The target is a DUF4178 domain-containing protein from unclassified Candidatus Riflebacteria.

Target sequence, possibly a single domain of the protein: MPVNLTCPSCGNIINQVTRSPQIVVCSACNSTHILNSGRLEDVGKSAILTEYPSIFELYKSYRHKDWKFTPVGRVRYDYGDGFWDEWYVRSDGGKESWVSVDEGEIAIEALAHKNIQVPPFDEINVGGTLMINRIKMTVIEKNSCTMIGAQGELPFKIVPNDTYNYIDLLGPRRVSFTIEYQGDVIDCYKGVWIDPFDITKA

Starting nanobody, numbered sequentially along the chain rather than by an antibody scheme: QVQLVESGGGLVQPGGRLRLSCAASGFTGKIRAMQWYRQSPGTERELVAAIFSRGGSTDYGDSVKGRFTISRDNAKTTVYLEMNSLKPEDTATYYCSAYNEFELYWGRGTQVTVSS

In silico complex, binder last:
């Protein structure tokens, strides 16, 4: 059940906070907070994202086919000549996933493997191979990005302006994965591209 | 439909220069990466160079670092490979590839021959 919390840095009321997030960003002052047992503890600031509208709004419900979801957090990554957003979404029953938005292209991203066993980022080469789910996957991209801002609730600790490494993989029968290196956490996500015109407000 | 068309291959003397081009058409959405691979008869296809839309970052195969340069036009639909200080070992069919979602596309290839 969502609750309202008071930002300890500026006094702003942070509306509709759920009980599961590790990080909450105040929309008024951009202070980043850790949520511990219903209390906010300030850990820094994030860049303001209000100048960059999206097709999604925090705490508004949307539908794709039979899947209803509510964005509760947003992270913006910069890659030099552009950016993309990762929307942290919650569906009925409290299940959590991500929706990426990159220049009008939208993907639903689901965790496939938590803490996957793979080589260190520096040992992976484009054109090389990795085995995932006993499938030979080809590394097609190796890159990094900078987190430049966040809004709402996030399920992991992130340091503003930190750089995150990722690799994209393709396999037979159009199987695709992304491996994200975020500190000691190495997670593997499967992406499904969707038509933005199939998304409606719920 | 997606098309990748290579050009610029040919016969060149050792130490010479060539510039390959690859024009992409028919893509919907953003081209995530464009790449050059090469293959000689009896060998596996190997990465030569890659350029990524995010950050404009590049990657090179070890045997071509410092001699080859990948670049792209401002519209991000044409990729180039500047090949300098060519060696007989660079003789191969050079293939363009591009990735835009879950799909990896290949061109038909262009032959580069460096005669000894």
């Amino acid at each position: 059940m969502p609750v309202n919390l008071t930002c300890p840095s500026c006094g702003n009321i942070i509306n509709q906070v759920t009980r599961s997030p590790q990080i909450v960003v105040c929309s008024a002052c951009n202070s980043t907070h850790i949520l511990n047992s219903g209390r906010l503890e300030d850990v820094g600031k994030s860049a303001i994202l209000t100048e960059y509208p999206s097709i999604f709004e925090l705490y508004k419900s949307y539908r794709h086919k039979d899947w209803k979801f509510t964005p509760v957090g947003r992270v913006r990554y910069d890659y030099g000549d552009g950016f993309w957003d990762e929307w942290y979404v919650r569906s009925d029953g409290g299940k959590e996933s991500w929706v990426s938005v990159d220049e009008g292209e939208i993907a639903i991203e689901a965790l496939a493997h938590k803490n996957i066993q793979v080589p260190p980022f520096d040992e992976i080469n484009v054109g090389g191979t990795l085995m995932i789910n006993r499938i030979k996957m080809t590394v097609i991209e190796k890159n990094s990005c900078t987190m430049i801002g966040a809004q709402g609730e996030l399920p992991f600790k992130i340091v503003p302006n930190d750089t995150y490494n990722y690799i994209d993989l393709l396999g037979p029968r159009r199987v695709s994965f992304t491996i994200e290196y975020q500190g000691d956490v190495i997670d593997c996500y499967k992406g499904v591209w969707i038509d933005p015109f199939d998304i409606t407000k719920a | 439909q997606v098309q990748l068309v290579e050009s610029g291959g040919g016969l060149v003397q050792p130490g010479g220069r060539l510039r390959l081009s690859c024009a992409a058409s028919g893509f919907t959405g953003k081209i995530r990466a464009m790449q050059w691979y090469r293959q000689s008869p009896g060998t596996e296809r190997e990465l030569v160079a890659a350029i990524f839309s995010r950050g404009g970052s590049t990657d090179y195969g070890d045997s071509v670092k410092g001699r080859f340069t990948i670049s792209r036009d401002n519209a991000k639909t044409t990729v180039y490979l500047e090949m300098n200080s060519l060696k007989p070992e660079d003789t191969a069919t050079y293939y363009c590839s591009a990735y835009n979602e879950f799909e990896l596309y290949w061109g038909r290839g262009t032959q580069v021959t460096v005669s000894s």

All structures and binding effects here are computed predictions that only experiments could confirm.

## Variant 1: Gly55Thr

Gly55Thr, in the binder's CDR2, ranks worse than the starting design, which remains the parent. Gly55 only grazes the target's Tyr79 and Asp81, and with threonine there the complex has no reliable pose. Glycine allows backbone turns that a branched side chain resists, so the loop may need its flexibility or small size.

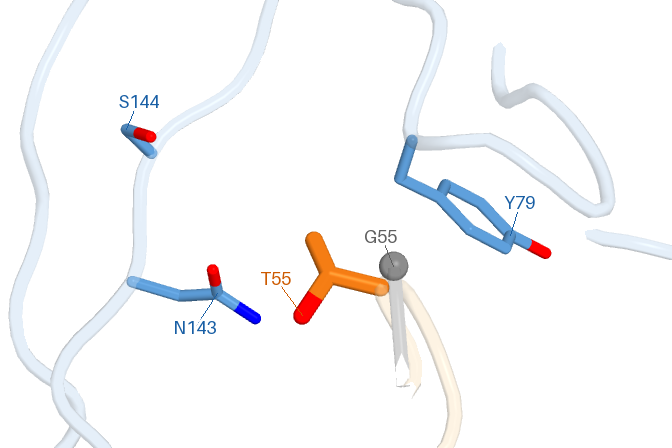
Gly55Thr overlaid on the parent's pose near target Tyr79, Asn143 and Ser144, with the old side chain gray, the new one orange and target residues blue. The close-ups each come from a single predicted structure, whose polar contacts are dashed; the discussion ignores those that don't recur across predictions.

## Variant 2: Arg54Asn

Predicted affinity decreases with Arg54Asn in CDR2. The parent's Arg54 lies against the target's Tyr79 and Trp84, forms a salt bridge with its Asp102, and hydrogen-bonds to its Tyr166 and, through the backbone, Asn143. The variant cannot be placed with confidence. Asparagine can still make hydrogen bonds, but probably lacks the reach and charge to engage both the aromatic rings and the acid.

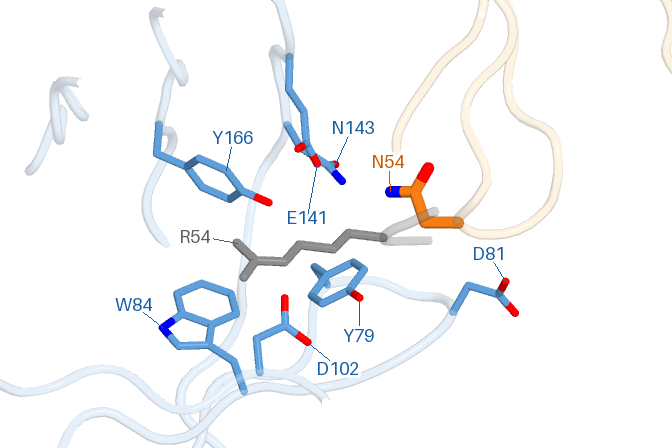
Arg54Asn among target Tyr79, Trp84, Asp102, Asn143 and Tyr166.

## Variant 3: Asp59Trp + Glu103Lys

Asp59Trp + Glu103Lys gives weaker predicted binding. In the parent, CDR2's Asp59 just brushes target Val126, while CDR3's Glu103 rests against target Arg174 in a salt bridge. No dependable pose emerges for the variant. Lysine would set one positive charge against another, and tryptophan adds considerable bulk, so either swap could be responsible.

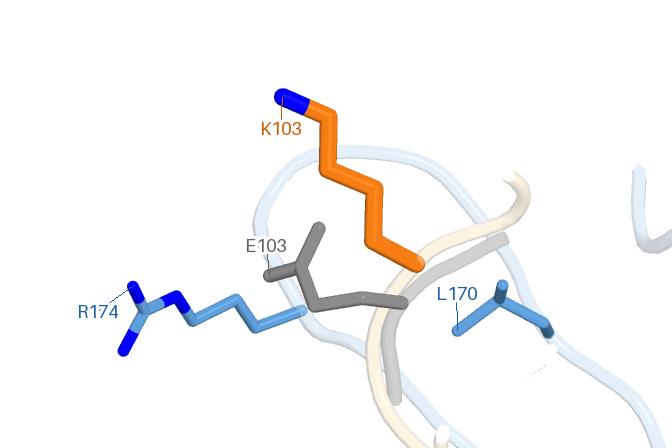
Glu103Lys beside target Leu170 and Arg174.

## Variant 4: Gly29Lys + Phe52Asp

The pair Gly29Lys + Phe52Asp ranks worse than the parent. Gly29 in CDR1 makes only glancing contact with target Glu105, whereas Phe52 in CDR2 sits against target Val126 and Glu141. The variant's placement is uncertain. Aspartate would remove the ring's nonpolar surface and bring a negative charge toward Glu141, a plausible cost, though this variant alone cannot separate the swaps.

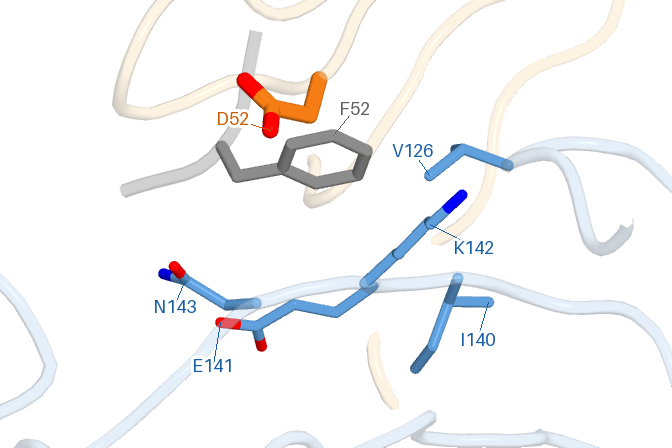
Phe52Asp with target Val126, Ile140, Glu141, Lys142 and Asn143.

## Variant 5: Gly29Lys

With Gly29Lys alone, predicted affinity increases, and this variant becomes the parent. Like the glycine, Lys29 hardly meets target Glu105, so direct contacts do not explain the gain. A longer-range attraction to this acidic patch may help. The result also points to Phe52Asp as the harmful half of the previous pair.

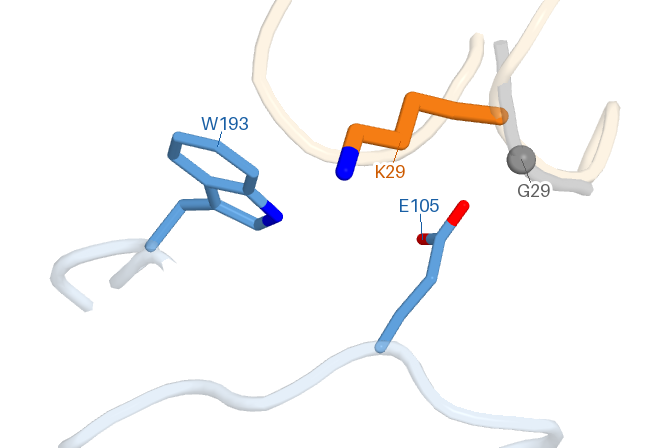
Gly29Lys near target Glu105 and Trp193.

## Variant 6: Glu101Ser + Phe102Met

Glu101Ser + Phe102Met, both in CDR3, ranks better and is carried forward with Lys29. The binder's Glu101 holds its negative charge close to target Glu105. Ser101 removes that pairing, settles against target Trp193 and makes a backbone hydrogen bond with it. Next door, Phe102 touches target Ser176 and Trp193, and the more flexible Met102 touches Arg174 and Trp193. Relief of charge repulsion is a reasonable explanation, but neither swap is tested alone.

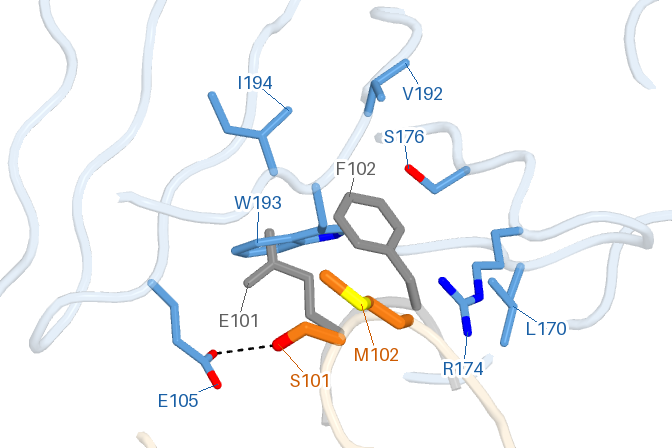
Glu101Ser + Phe102Met with target Glu105, Arg174, Ser176 and Trp193.

## Variant 7: Arg54Ile + Ser101Leu

Predicted binding is far weaker with Arg54Ile + Ser101Leu, and the parent stays. Isoleucine cannot reproduce Arg54's salt bridge to target Asp102 or its hydrogen bond to Tyr166. Leucine puts a larger, nonpolar group where Ser101 fits against target Trp193. With no trustworthy pose, the loss cannot be divided between them, though Arg54Asn already suggests that the arginine matters.

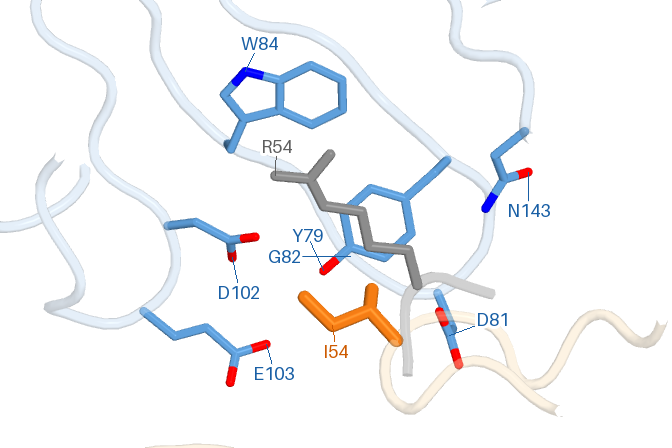
Arg54Ile overlaid on the parent's pose near target Tyr79, Trp84, Asp102 and Asn143.

## Variant 8: Phe52His

Phe52His ranks far worse. The parent's phenyl ring covers target Val126 and Glu141, and the histidine variant has no well-defined binding position. Histidine is also aromatic, but smaller and more polar. Taken with the aspartate variant, this suggests that the site needs a broad, nonpolar face and that a ring alone is not enough.

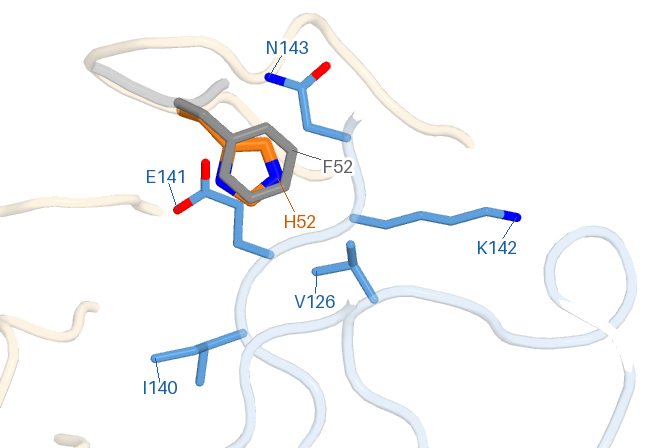
Phe52His beside target Val126, Ile140 and Glu141.

## Variant 9: Arg54Leu + Tyr99Ile

Arg54Leu + Tyr99Ile brings a large decrease in predicted affinity. It removes both the arginine that pairs with target Asp102 and the CDR3 tyrosine that lies on target Ile140 and Leu170, and the modelled pose is unreliable. Isoleucine is hydrophobic but may not span that patch as a ring does. Losing Arg54 could account for the drop by itself, so the evidence on Tyr99 is limited.

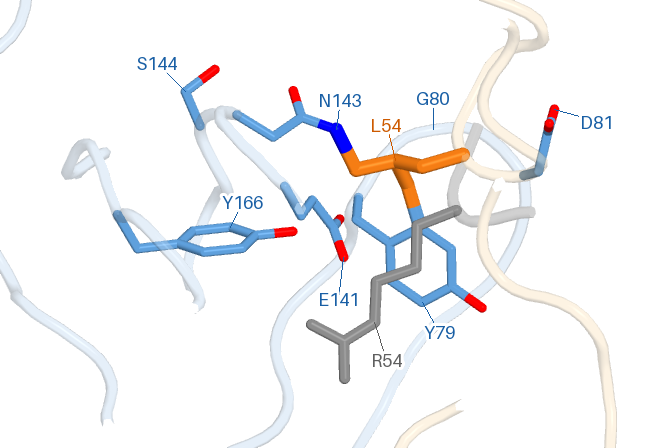
Arg54Leu near target Tyr79, Asp81, Glu141, Asn143 and Tyr166.

## Variant 10: Phe52Tyr + Met102Ser

Predicted binding weakens with Phe52Tyr + Met102Ser. Tyr52 keeps the contact with target Glu141 but loses Val126, and Ser102 stays against target Arg174 but no longer reaches Trp193. Each swap adds a hydroxyl and gives up a hydrophobic contact, so both may contribute. Neither is kept.

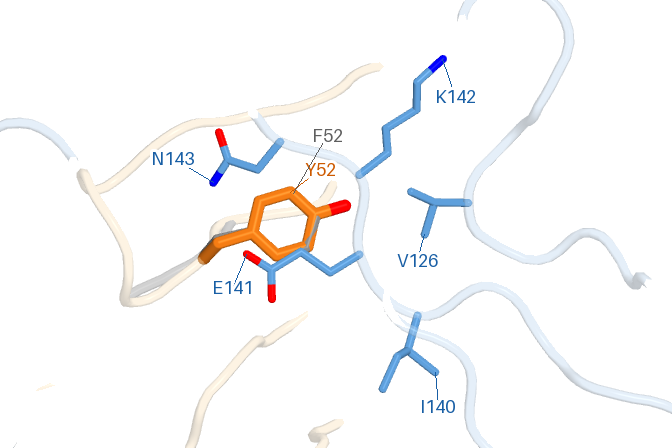
Phe52Tyr with target Val126, Ile140 and Glu141.

## Variant 11: Asn100Gln

Asn100Gln in CDR3 ranks far better and becomes the new parent. Neither asparagine nor glutamine holds a steady contact with the target, and the differences appear elsewhere. The binder's Lys29 now rests against target Glu105, its Lys30 against target Asp102, and its Ser101 gains a backbone hydrogen bond with target Arg174. The binder's Arg32, meanwhile, leaves target Trp193. The slightly longer side chain may change how CDR3 and CDR1 sit together, but that mechanism is an inference.

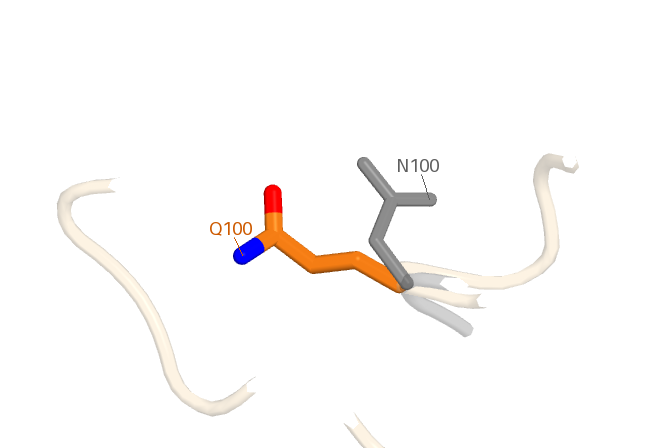
Asn100Gln, with no target residue close enough to be drawn.

## Variant 12: Ser57Thr + Tyr99Gln

With Ser57Thr + Tyr99Gln, predicted affinity decreases sharply. In the parent, CDR2's Ser57 hydrogen-bonds to target Asn143, and Tyr99 covers target Ile140 and Leu170. The variant yields no convincing pose. Threonine keeps a hydroxyl, while glutamine offers a polar amide to a hydrophobic patch, so Tyr99Gln is the likelier cause, although it is not isolated.

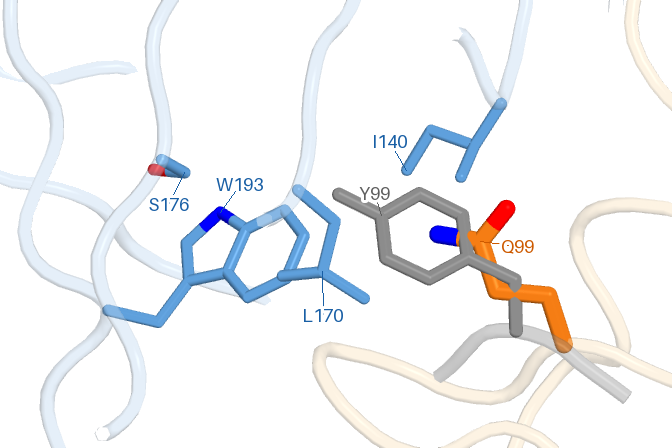
Tyr99Gln near target Ile140, Leu170, Ser176 and Trp193.

## Variant 13: Ser57Lys

Ser57Lys leaves predicted binding about the same, and the parent keeps its serine. Lys57 gives up the hydrogen bond to target Asn143 and only skims that residue and Lys142. The binder's Gln35 also loses its hydrogen bond to the backbone of target Ile140. Neither bond appears essential, and position 57 seems to have room for a long side chain.

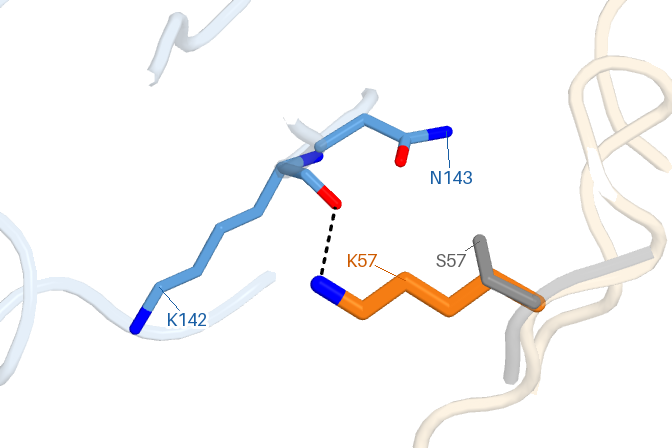
Ser57Lys beside target Lys142 and Asn143.

## Variant 14: Ser101Tyr + Met102Asp

Ser101Tyr + Met102Asp ranks far worse than the parent. Ser101 there hydrogen-bonds with target Glu105, Arg174 and Trp193, and Met102 lies along target Arg174, Ser176, Gly191, Val192 and Trp193. Tyr101 keeps a backbone bond with Trp193 and gains a hydrogen bond to target Asp102, but loses those to Glu105 and Arg174. The binder's new Asp102 forms a salt bridge with Arg174 while letting go of Ser176, Gly191 and Val192.

Elsewhere, the binder's Lys30 loses its packing and salt bridge with target Asp102, and its Leu104 comes off target Ile140. The new polar contacts apparently cannot repay the lost fit, and the cost may come from either swap or both.

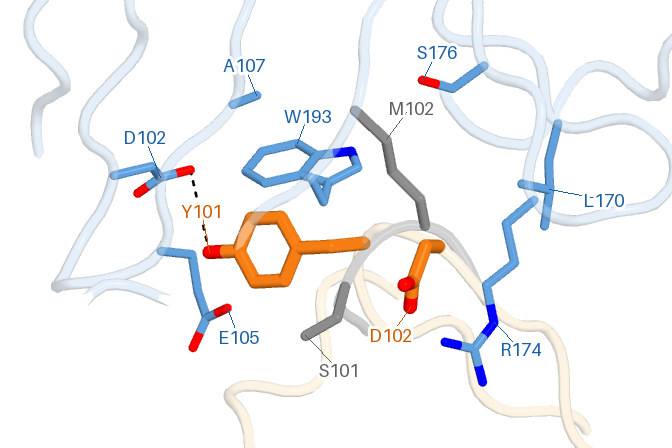
Ser101Tyr + Met102Asp with target Asp102, Glu105, Arg174, Ser176 and Trp193.

## Variant 15: Arg54Trp

Predicted binding is much weaker with Arg54Trp, and the swap is dropped. Tryptophan might in principle lie against target Tyr79 and Trp84 as the arginine does, but it cannot form the salt bridge with target Asp102, and no credible pose is found. Asparagine, isoleucine, leucine and tryptophan all lack arginine's positive charge on a long, flexible chain, which is probably what this site selects.

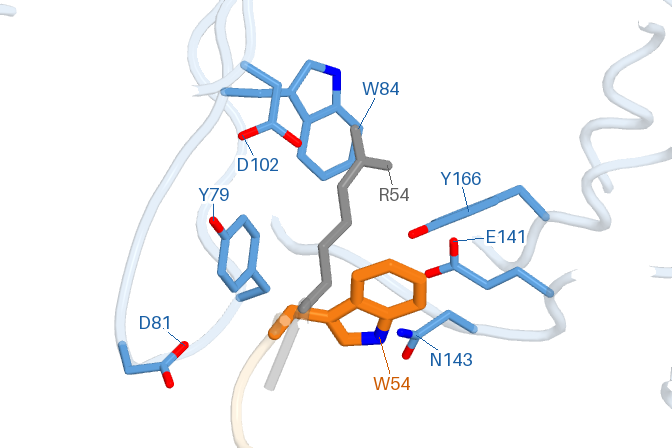
Arg54Trp overlaid on the parent's pose among target Tyr79, Trp84, Asp102 and Tyr166.

## The resulting design and the target's preferences

The best design is variant 11, carrying Gly29Lys + Asn100Gln + Glu101Ser + Phe102Met. It ranks far better than the start, and its interface is predicted with confidence.

Final sequence: QVQLVESGGGLVQPGGRLRLSCAASGFTKKIRAMQWYRQSPGTERELVAAIFSRGGSTDYGDSVKGRFTISRDNAKTTVYLEMNSLKPEDTATYYCSAYQSMELYWGRGTQVTVSS

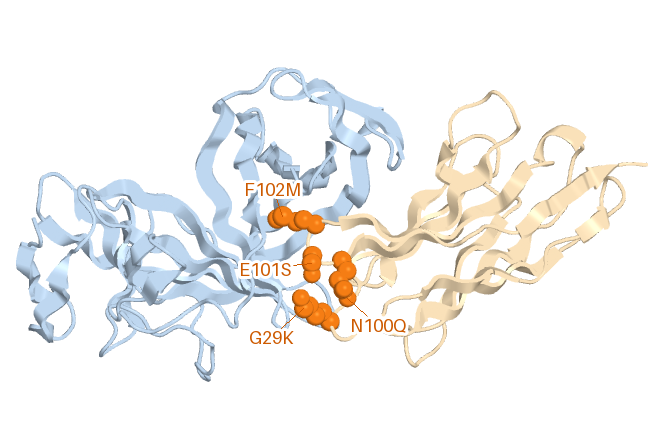
The final complex, with the target pale blue, the binder pale orange and the side chains that differ from the start as orange spheres.

The predictions favor positive charge facing the target's acidic residues. The binder's Arg54 has the strongest support, bridging to target Asp102 while lying against Tyr79 and Trp84. Lys29 helps near target Glu105. Other pairings appear in the final model but are untested by swaps: the binder's Lys30 with target Asp102 and Glu103, Arg32 with target Glu141 and Asp168, and framework Lys76 with target Asp81. Target Arg174 takes the opposite charge, supplied by the binder's Glu103.

The hydrophobic patches favor the binder's Phe52 over target Val126, its Tyr99 and Leu104 over target Ile140 and Leu170, and its flexible Met102 beside target Trp193. A small, neutral serine suits binder position 101, and glutamine is preferred to asparagine at 100 despite making no steady contact. The evidence for Tyr99, Ser101, Met102 and Glu103 comes only from paired swaps, and Leu104 is untested. Position 57 accepts serine or lysine.

The predictions argue against replacing the binder's Arg54 with a neutral residue, making position 52 more polar, or putting threonine in place of Gly55. More tentatively, they disfavor an acid or a bulky group at 101, a short polar residue at 102, loss of the ring at 99 and a positive charge at 103.